Mutating a minibinder against an archaeal flavodoxin-like protein

The surface covered by the binder consisted of one face of the target's last helix, lined with lysines, leucines and amide side chains, and a neighboring hydrophobic patch where an earlier helix ran into a loop. The target was a flavodoxin-like domain-containing protein from Candidatus Lokiarchaeota, and the 63-residue binder met it with its first and third helices.

Target sequence: MENLIIILYYSRENHTKTLAKRFLDIFREFLPMNFRIEMMHATEIDYTKLKTCAGIVVGSPDYFGYVSGYIKIFFDEIYLHKEEYHKRPIIGFITHGGGGKAEKKLRDLFTYFDFEIIDPIISVKLDNITSKIENQIQKSGLKMLKLIKKPSN

Starting binder sequence: SPLERFLAILEQRKANGEAYLAGLTDEERRRAIAGEDEESEPYQNYETYVATLEKIEMTKELL

Co-folded model of the target and the binder:
Amino acid sequence: MENLIIILYYSRENHTKTLAKRFLDIFREFLPMNFRIEMMHATEIDYTKLKTCAGIVVGSPDYFGYVSGYIKIFFDEIYLHKEEYHKRPIIGFITHGGGGKAEKKLRDLFTYFDFEIIDPIISVKLDNITSKIENQIQKSGLKMLKLIKKPSN
Amino acid sequence: SPLERFLAILEQRKANGEAYLAGLTDEERRRAIAGEDEESEPYQNYETYVATLEKIEMTKELL
């Protein structure tokens, strides 16, 4: 396991990219010096890094109550390797125009693969990142660090 | 260390939150704690204060 956190996201309109960048910047405020954090766009996935990283953040826009097709493809591709992701700490976020229903779909995917889900999945209208959202990103990142330092057997 | 610097920032925010809440009237404070108007400045400051306390404890556990 590498001391690497990957923010896997899909973004067409930059709202999801803006939130992914906020995750990156906030986590860098407290990540130990021996940790790396990288953004990875879902159209250019490095599966070797994802298999060996310590934690994953998954971000998607809400497209008609579903995650992006590119995010779904990631889960389709790892299906036959799901034991390699067992109990991997994972954080989710959704950007939406007014509904946020993709949140449940993302949670269902995390549950199917038996990820160690860090609640809540963060839901943001467009890229309106409030102080409440930033507080939650910080709490989720600290919880991820705790899980990484105390891995499941 | 990043975690120690982060903790120092959080402790400063905790002190600021305490001063803010102490400056509220008893009714403003009661309403903020009860969550009666989640758009209000007192509620938002109260929630941030509670989150700050949680983050302090989580950060200490990592050190």

All structures and binding changes here came from a computational model, and none was measured. Each variant was made from the template, meaning the best design up to that point, and compared with it.

Now, when it came to F to Y at position 6 together with E to L at position 54, predicted binding got far worse. In the template, F6 of helix 1 lay against the target's F30, Q138 and L142, while E54 of helix 3 formed a salt bridge with the target's K139. The variant could not be placed reliably on the target. Adding a hydroxyl to a largely hydrophobic site and removing a charge pair were both plausible costs, but their effects could not be separated.

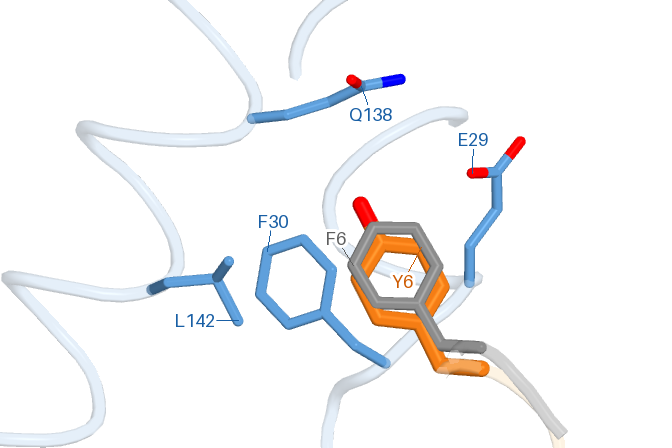
F to Y at position 6 near target E29, F30, Q138 and L142, with the old side chain gray, the new one orange and target residues blue. Throughout, dashed lines are the polar contacts of just the one model drawn; the discussion ignores those that don't recur across predictions.

When I to Y at position 9 and E to Q at position 54 were applied, the modelled hold on the target strengthened. Neither residue at position 9, in helix 1, made lasting contact with the target. Q54 still rested against the target's K139, with a hydrogen bond replacing the salt bridge, so a neutral amide could evidently partner this lysine. The contacts did not show which mutation supplied the gain. Both were carried into the new template.

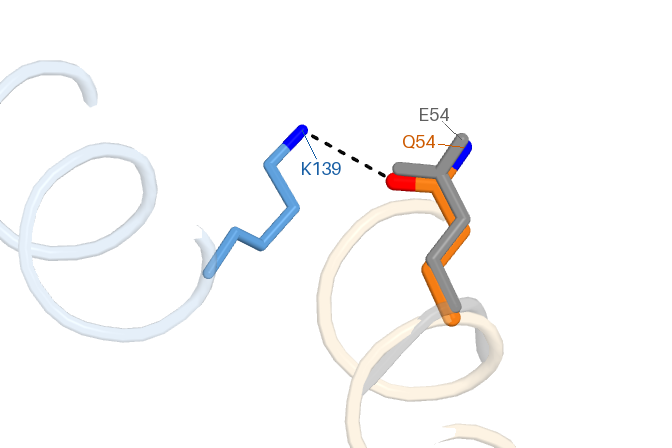
E to Q at position 54, beside target K139.

Where A to D at position 51 was made, predicted affinity slipped. A51, in helix 3, had sat against the target's N135. D51 instead formed a salt bridge with the target's K139, and the binder's Q54 stopped packing against that lysine. The binder's R13 and K55 also gained hydrogen bonds to N135, the latter to its backbone. These extra polar contacts brought no net benefit, perhaps because a larger, charged group fitted poorly where a methyl had been.

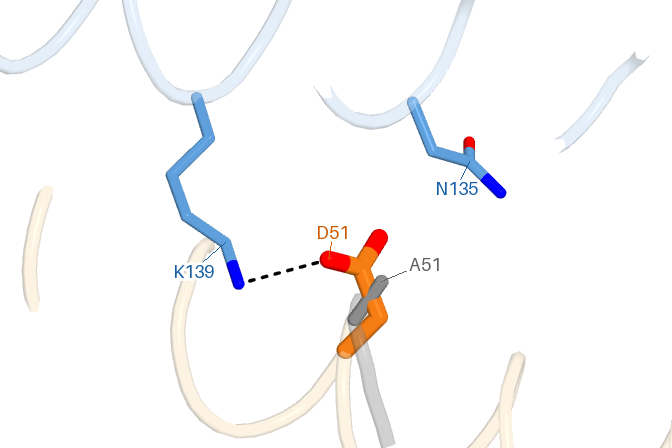
A to D at position 51, with target N135 and K139.

With L to V at position 3, expected affinity was severely compromised. L3, near the start of helix 1, had packed against the target's F30, which the shorter valine only grazed. The binder's Q54 also lost its packing against target K139, while its E61 settled against target K146. Weaker hydrophobic contact may have contributed in this template, though these small shifts hardly explained so large a drop.

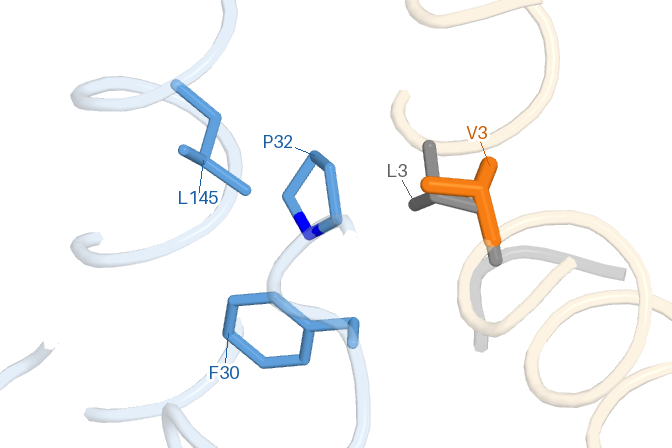
L to V at position 3, with target F30, P32 and L145.

The computed interface for A to N at position 51 was worse than the template's. N51 kept the contact with target N135 and added a hydrogen bond to target K139, while the binder's Q54 again lost its packing on that lysine. Since a neutral amide fell short just as aspartate had, size seemed a likelier problem than charge.

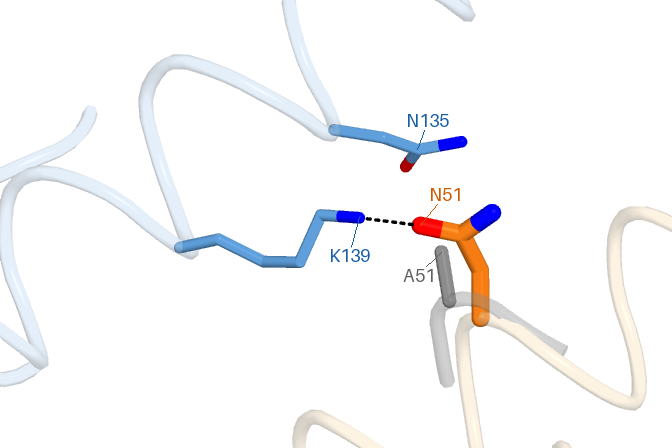
A to N at position 51, with target N135 and K139.

As for F to L at position 6 combined with E to T at position 61, predicted binding got much worse. The pair removed the aromatic ring that spanned target F30, Q138 and L142, along with the salt bridge from the end of helix 3 to target K146. The model found no trustworthy arrangement for the complex. Leucine may have filled the ring's site poorly, and threonine could not form a salt bridge, but neither mutation could be singled out.

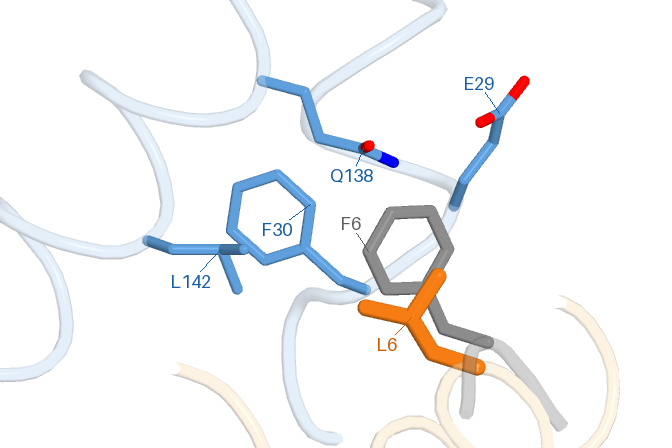
F to L at position 6, with target E29, F30, Q138 and L142.

When P to M at position 2 was applied, predicted binding persisted about unchanged. P2 capped the binder's contact with target F30, L31 and M33 at the tip of helix 1. The longer, flexible methionine touched the same residues and reached target E29 too. Extra contact at this edge apparently added little, and the template kept proline.

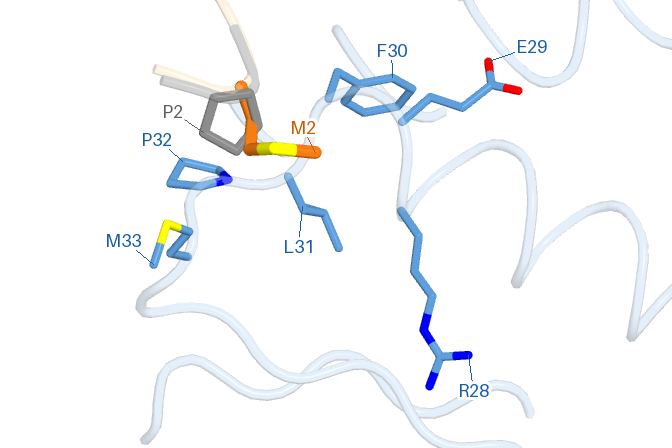
P to M at position 2, beside target R28, E29, F30, L31, P32 and M33.

Where T to N at position 48 was made, predicted affinity climbed. T48, in helix 3, had hydrogen bonded to the target's N135. N48 bonded to both N135 and the target's S131, probably because its amide reached farther and offered separate donor and acceptor groups. The binder's Q54 lost its packing on target K139 here as well, so that loss alone was a poor guide to the outcome. This variant became the template.

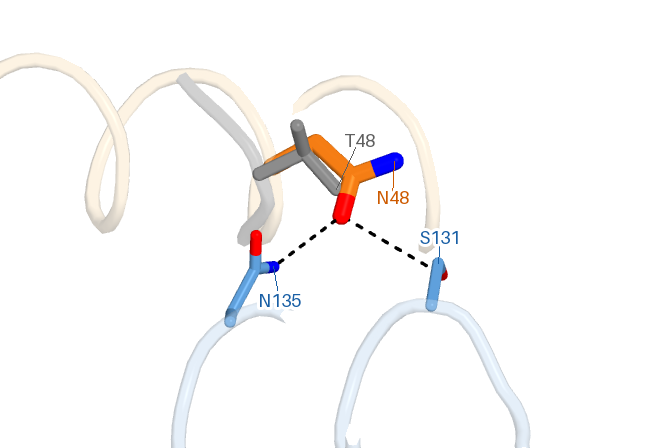
T to N at position 48, with target S131 and N135.

Expected affinity for A to L at position 51 was heavily compromised. Leucine lay against target N135 as alanine had, but farther along the interface the binder's L3 came off target F30. The bulkier side chain may have disturbed how the binder sat. Acidic, amide and hydrophobic replacements had now all fared worse than alanine, which suggested limited room.

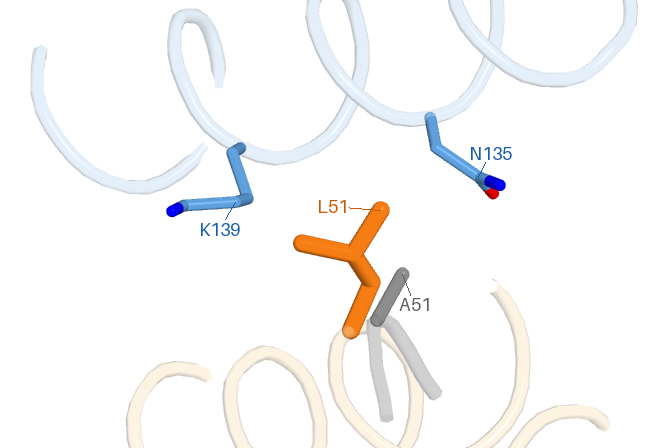
A to L at position 51, with target N135 and K139.

The computed interface for L to A at position 3 plus E to A at position 61 was far worse than the template's. These mutations cut back the leucine that touched target F30 and the glutamate that paired with target K146, and the variant had no dependable position on the target. Losing hydrophobic contact in one helix and a charge pair in the other may have been too much, though the share of each was unknown.

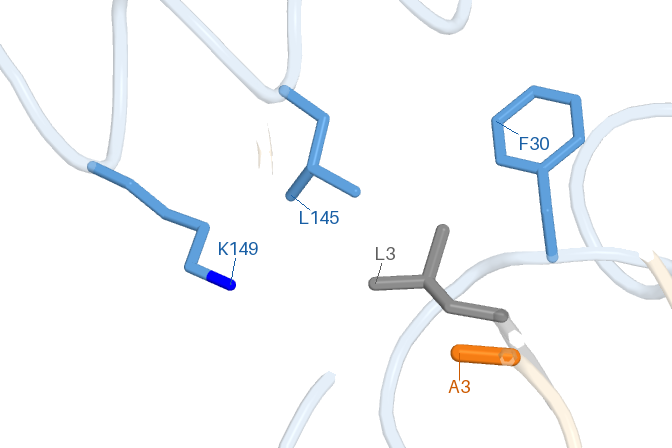
L to A at position 3, with the variant laid onto the earlier design's pose, near target F30, L145 and K149.

When it came to K to L at position 55, predicted binding got better. K55, in the middle of helix 3, had hydrogen bonded to target N135 and Q138 and packed against Q138, K139 and L142. L55 kept only the packing on Q138 and K139. However, the binder's R13 took over hydrogen bonding to N135 and Q138, and its Q54 again lay against K139, although its L3 left target F30. Leucine probably helped by removing a positive charge next to a target lysine while R13 satisfied the amides. The mutation joined the template.

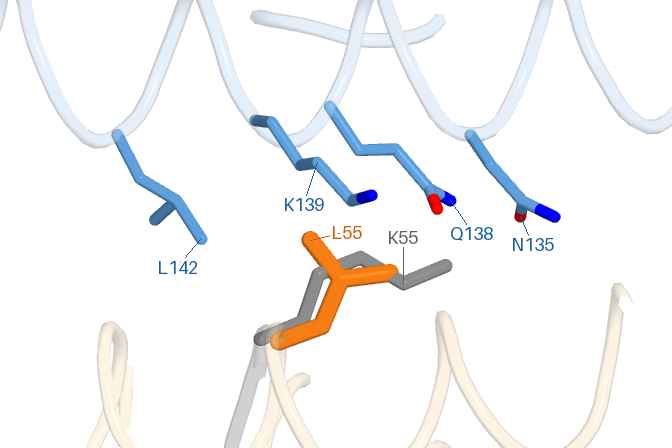
K to L at position 55, with target N135, Q138, K139 and L142.

When P to N at position 42 was applied, the modelled hold on the target stayed about the same. This position, early in helix 3, made no sustained contact with the target as either residue, which fitted the lack of effect. Proline was retained.

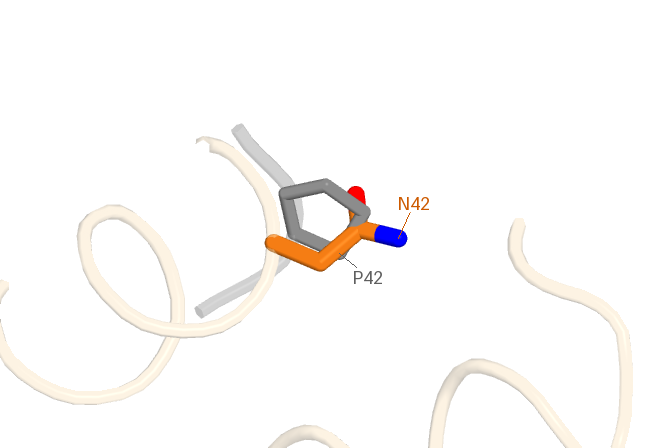
P to N at position 42, with no target residue close enough to be drawn.

Where L to V at position 62 was made, predicted affinity was roughly preserved. L62, at the end of helix 3, touched target L142, L145 and K146, and had a backbone hydrogen bond with K149. Valine kept all of this except the L142 contact. Elsewhere, the binder's F6 left L142 and its R13 lost the bond to target Q138, while its L3 returned to target F30. A smaller hydrophobic residue seemed adequate here, but the template was unchanged.

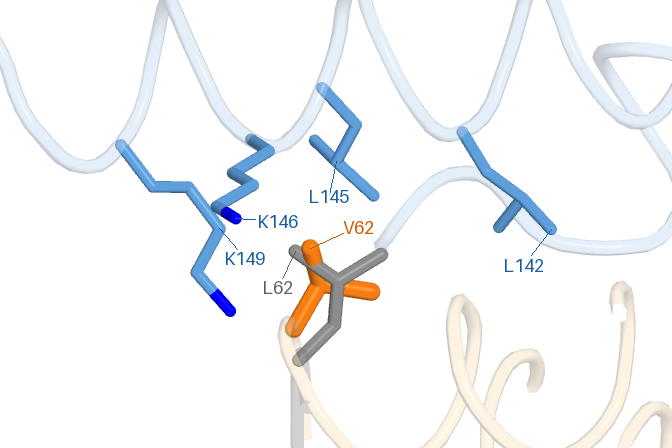
L to V at position 62, with target L142, L145, K146 and K149.

Expected affinity for N to D at position 16 was essentially unaltered. Neither side chain at this helix 1 position engaged the target consistently, so the added negative charge apparently found no partner despite the lysine-rich site. The mutation was not kept.

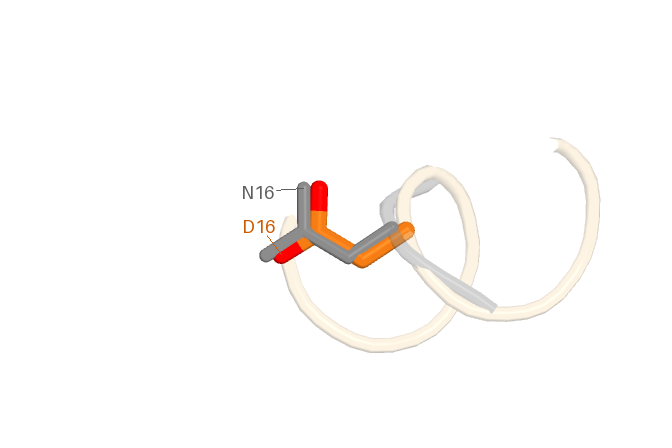
N to D at position 16, with no target residue near enough to be shown.

The computed interface for P to R at position 2 with T to V at position 59 was about equal to the template's. R2 kept the contacts with target F30, L31 and M33 and added a hydrogen bond to the L31 backbone. In helix 3, V59 packed against target L142, which threonine had only brushed, while the binder's F6 lost contact with that leucine. The gains and loss may have balanced, and neither mutation was carried forward.

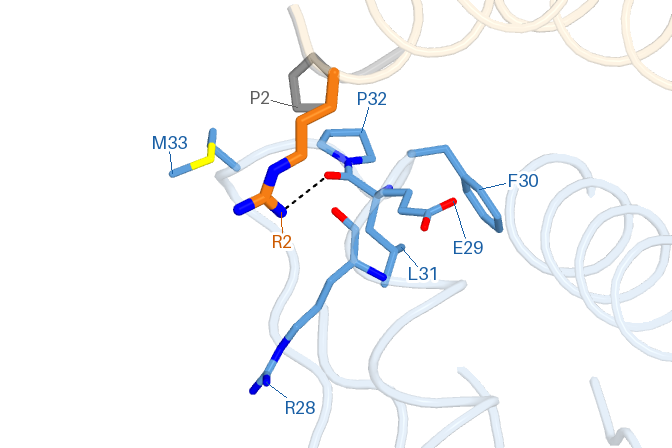
P to R at position 2, beside target R28, E29, F30, L31, P32 and M33.

Now, for R to Y at position 13, predicted binding got worse. R13 had reached from helix 1 to hydrogen bond with target N135 and Q138, whereas tyrosine made no persistent contact. Arginine's long chain and multiple donor groups likely suited these amides better than a rigid ring, particularly once position 55 could no longer bond to them. R13 stayed.

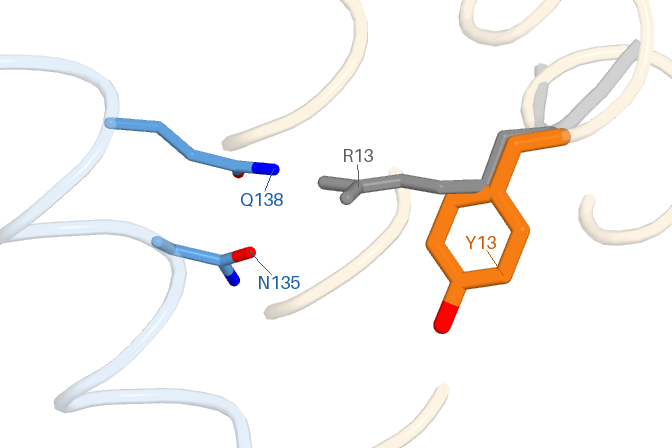
R to Y at position 13, with target N135 and Q138.

When L to V at position 3 was applied to this later template, predicted binding persisted about unchanged. L3 now rested on target L145. Valine gave up that contact and just grazed target F30, and the binder's L62 came off target L142. The same mutation had been very costly earlier, when L3 packed on F30, so its effect appeared to depend on the rest of the interface. Leucine was kept.

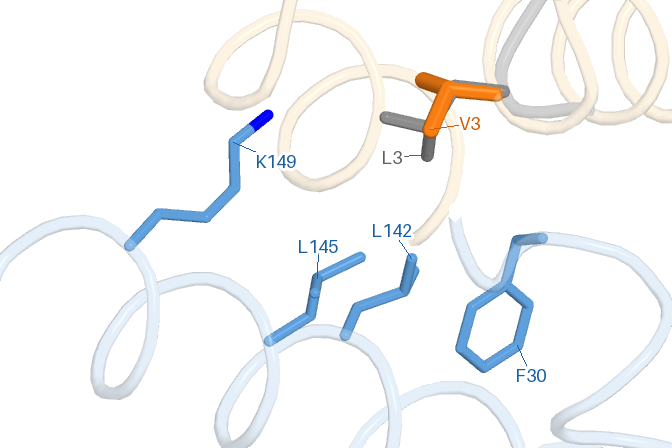
L to V at position 3, with target F30, L142, L145 and K149.

Where L to I at position 55 and E to D at position 61 were made, predicted affinity was largely preserved. I55 kept the packing on target Q138 and K139 and extended it to N135, while the shorter D61 still formed the salt bridge with target K146. The binder's F6 lost contact with target L142. Both mutations conserved side chain character, which probably explained the tolerance, and neither was adopted.

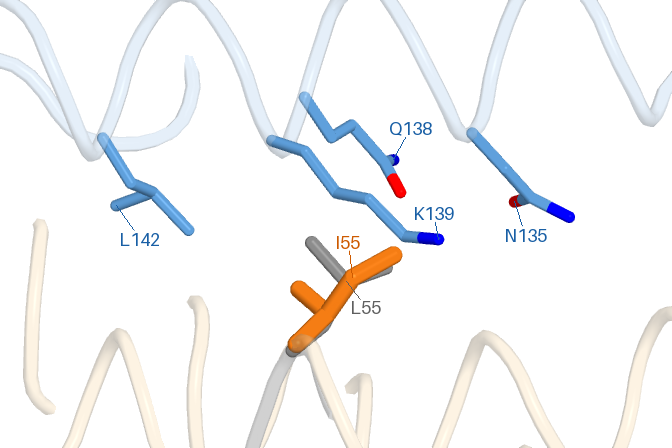
L to I at position 55, with target N135, Q138, K139 and L142.

The best design overall combined I to Y at position 9, T to N at position 48, E to Q at position 54 and K to L at position 55. It was predicted to bind far better than the starting design, with a confidently modelled interface.

Final binder sequence: SPLERFLAYLEQRKANGEAYLAGLTDEERRRAIAGEDEESEPYQNYENYVATLQLIEMTKELL

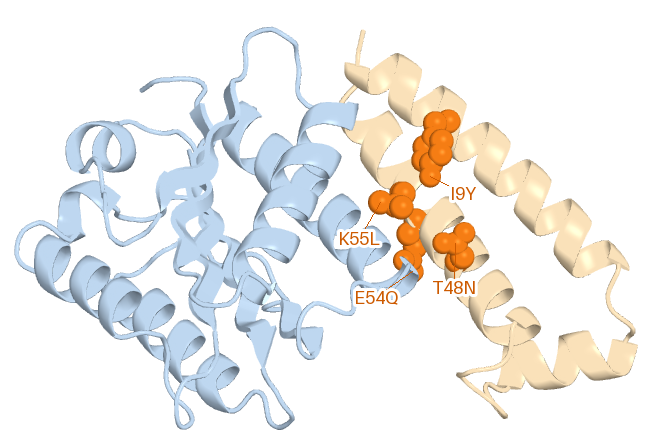
The whole final complex, with the target pale blue, the binder pale orange and side chains differing from the start as orange spheres.

The predictions favored hydrophobic cover for the target's F30, L142 and L145, supplied by the binder's F6, L3, M58 and L62, although M58 was never varied. At the target's amides they favored hydrogen bonding side chains: binder R13 for N135 and Q138, and binder N48 for N135, its bond to target S131 being absent from the final model. Around target K139 they favored a small residue at binder position 51 and an aliphatic one at 55, with Q54 as a neutral partner whose benefit was never separated from that of Y9. An acidic residue at binder position 61, either E or D, paired with target K146.

The predictions argued against enlarging binder position 51, keeping lysine at 55 or replacing R13 with tyrosine. Every variant that changed F6 or removed the acid at 61 fared far worse, though always with a second mutation present, and shortening L3 was risky in earlier templates. Binder positions 2, 16, 42 and 62 tolerated the changes tried. Added contacts did not in themselves improve predicted binding, and the modelled interface seemed to reward side chains whose size and chemistry fitted their neighbors.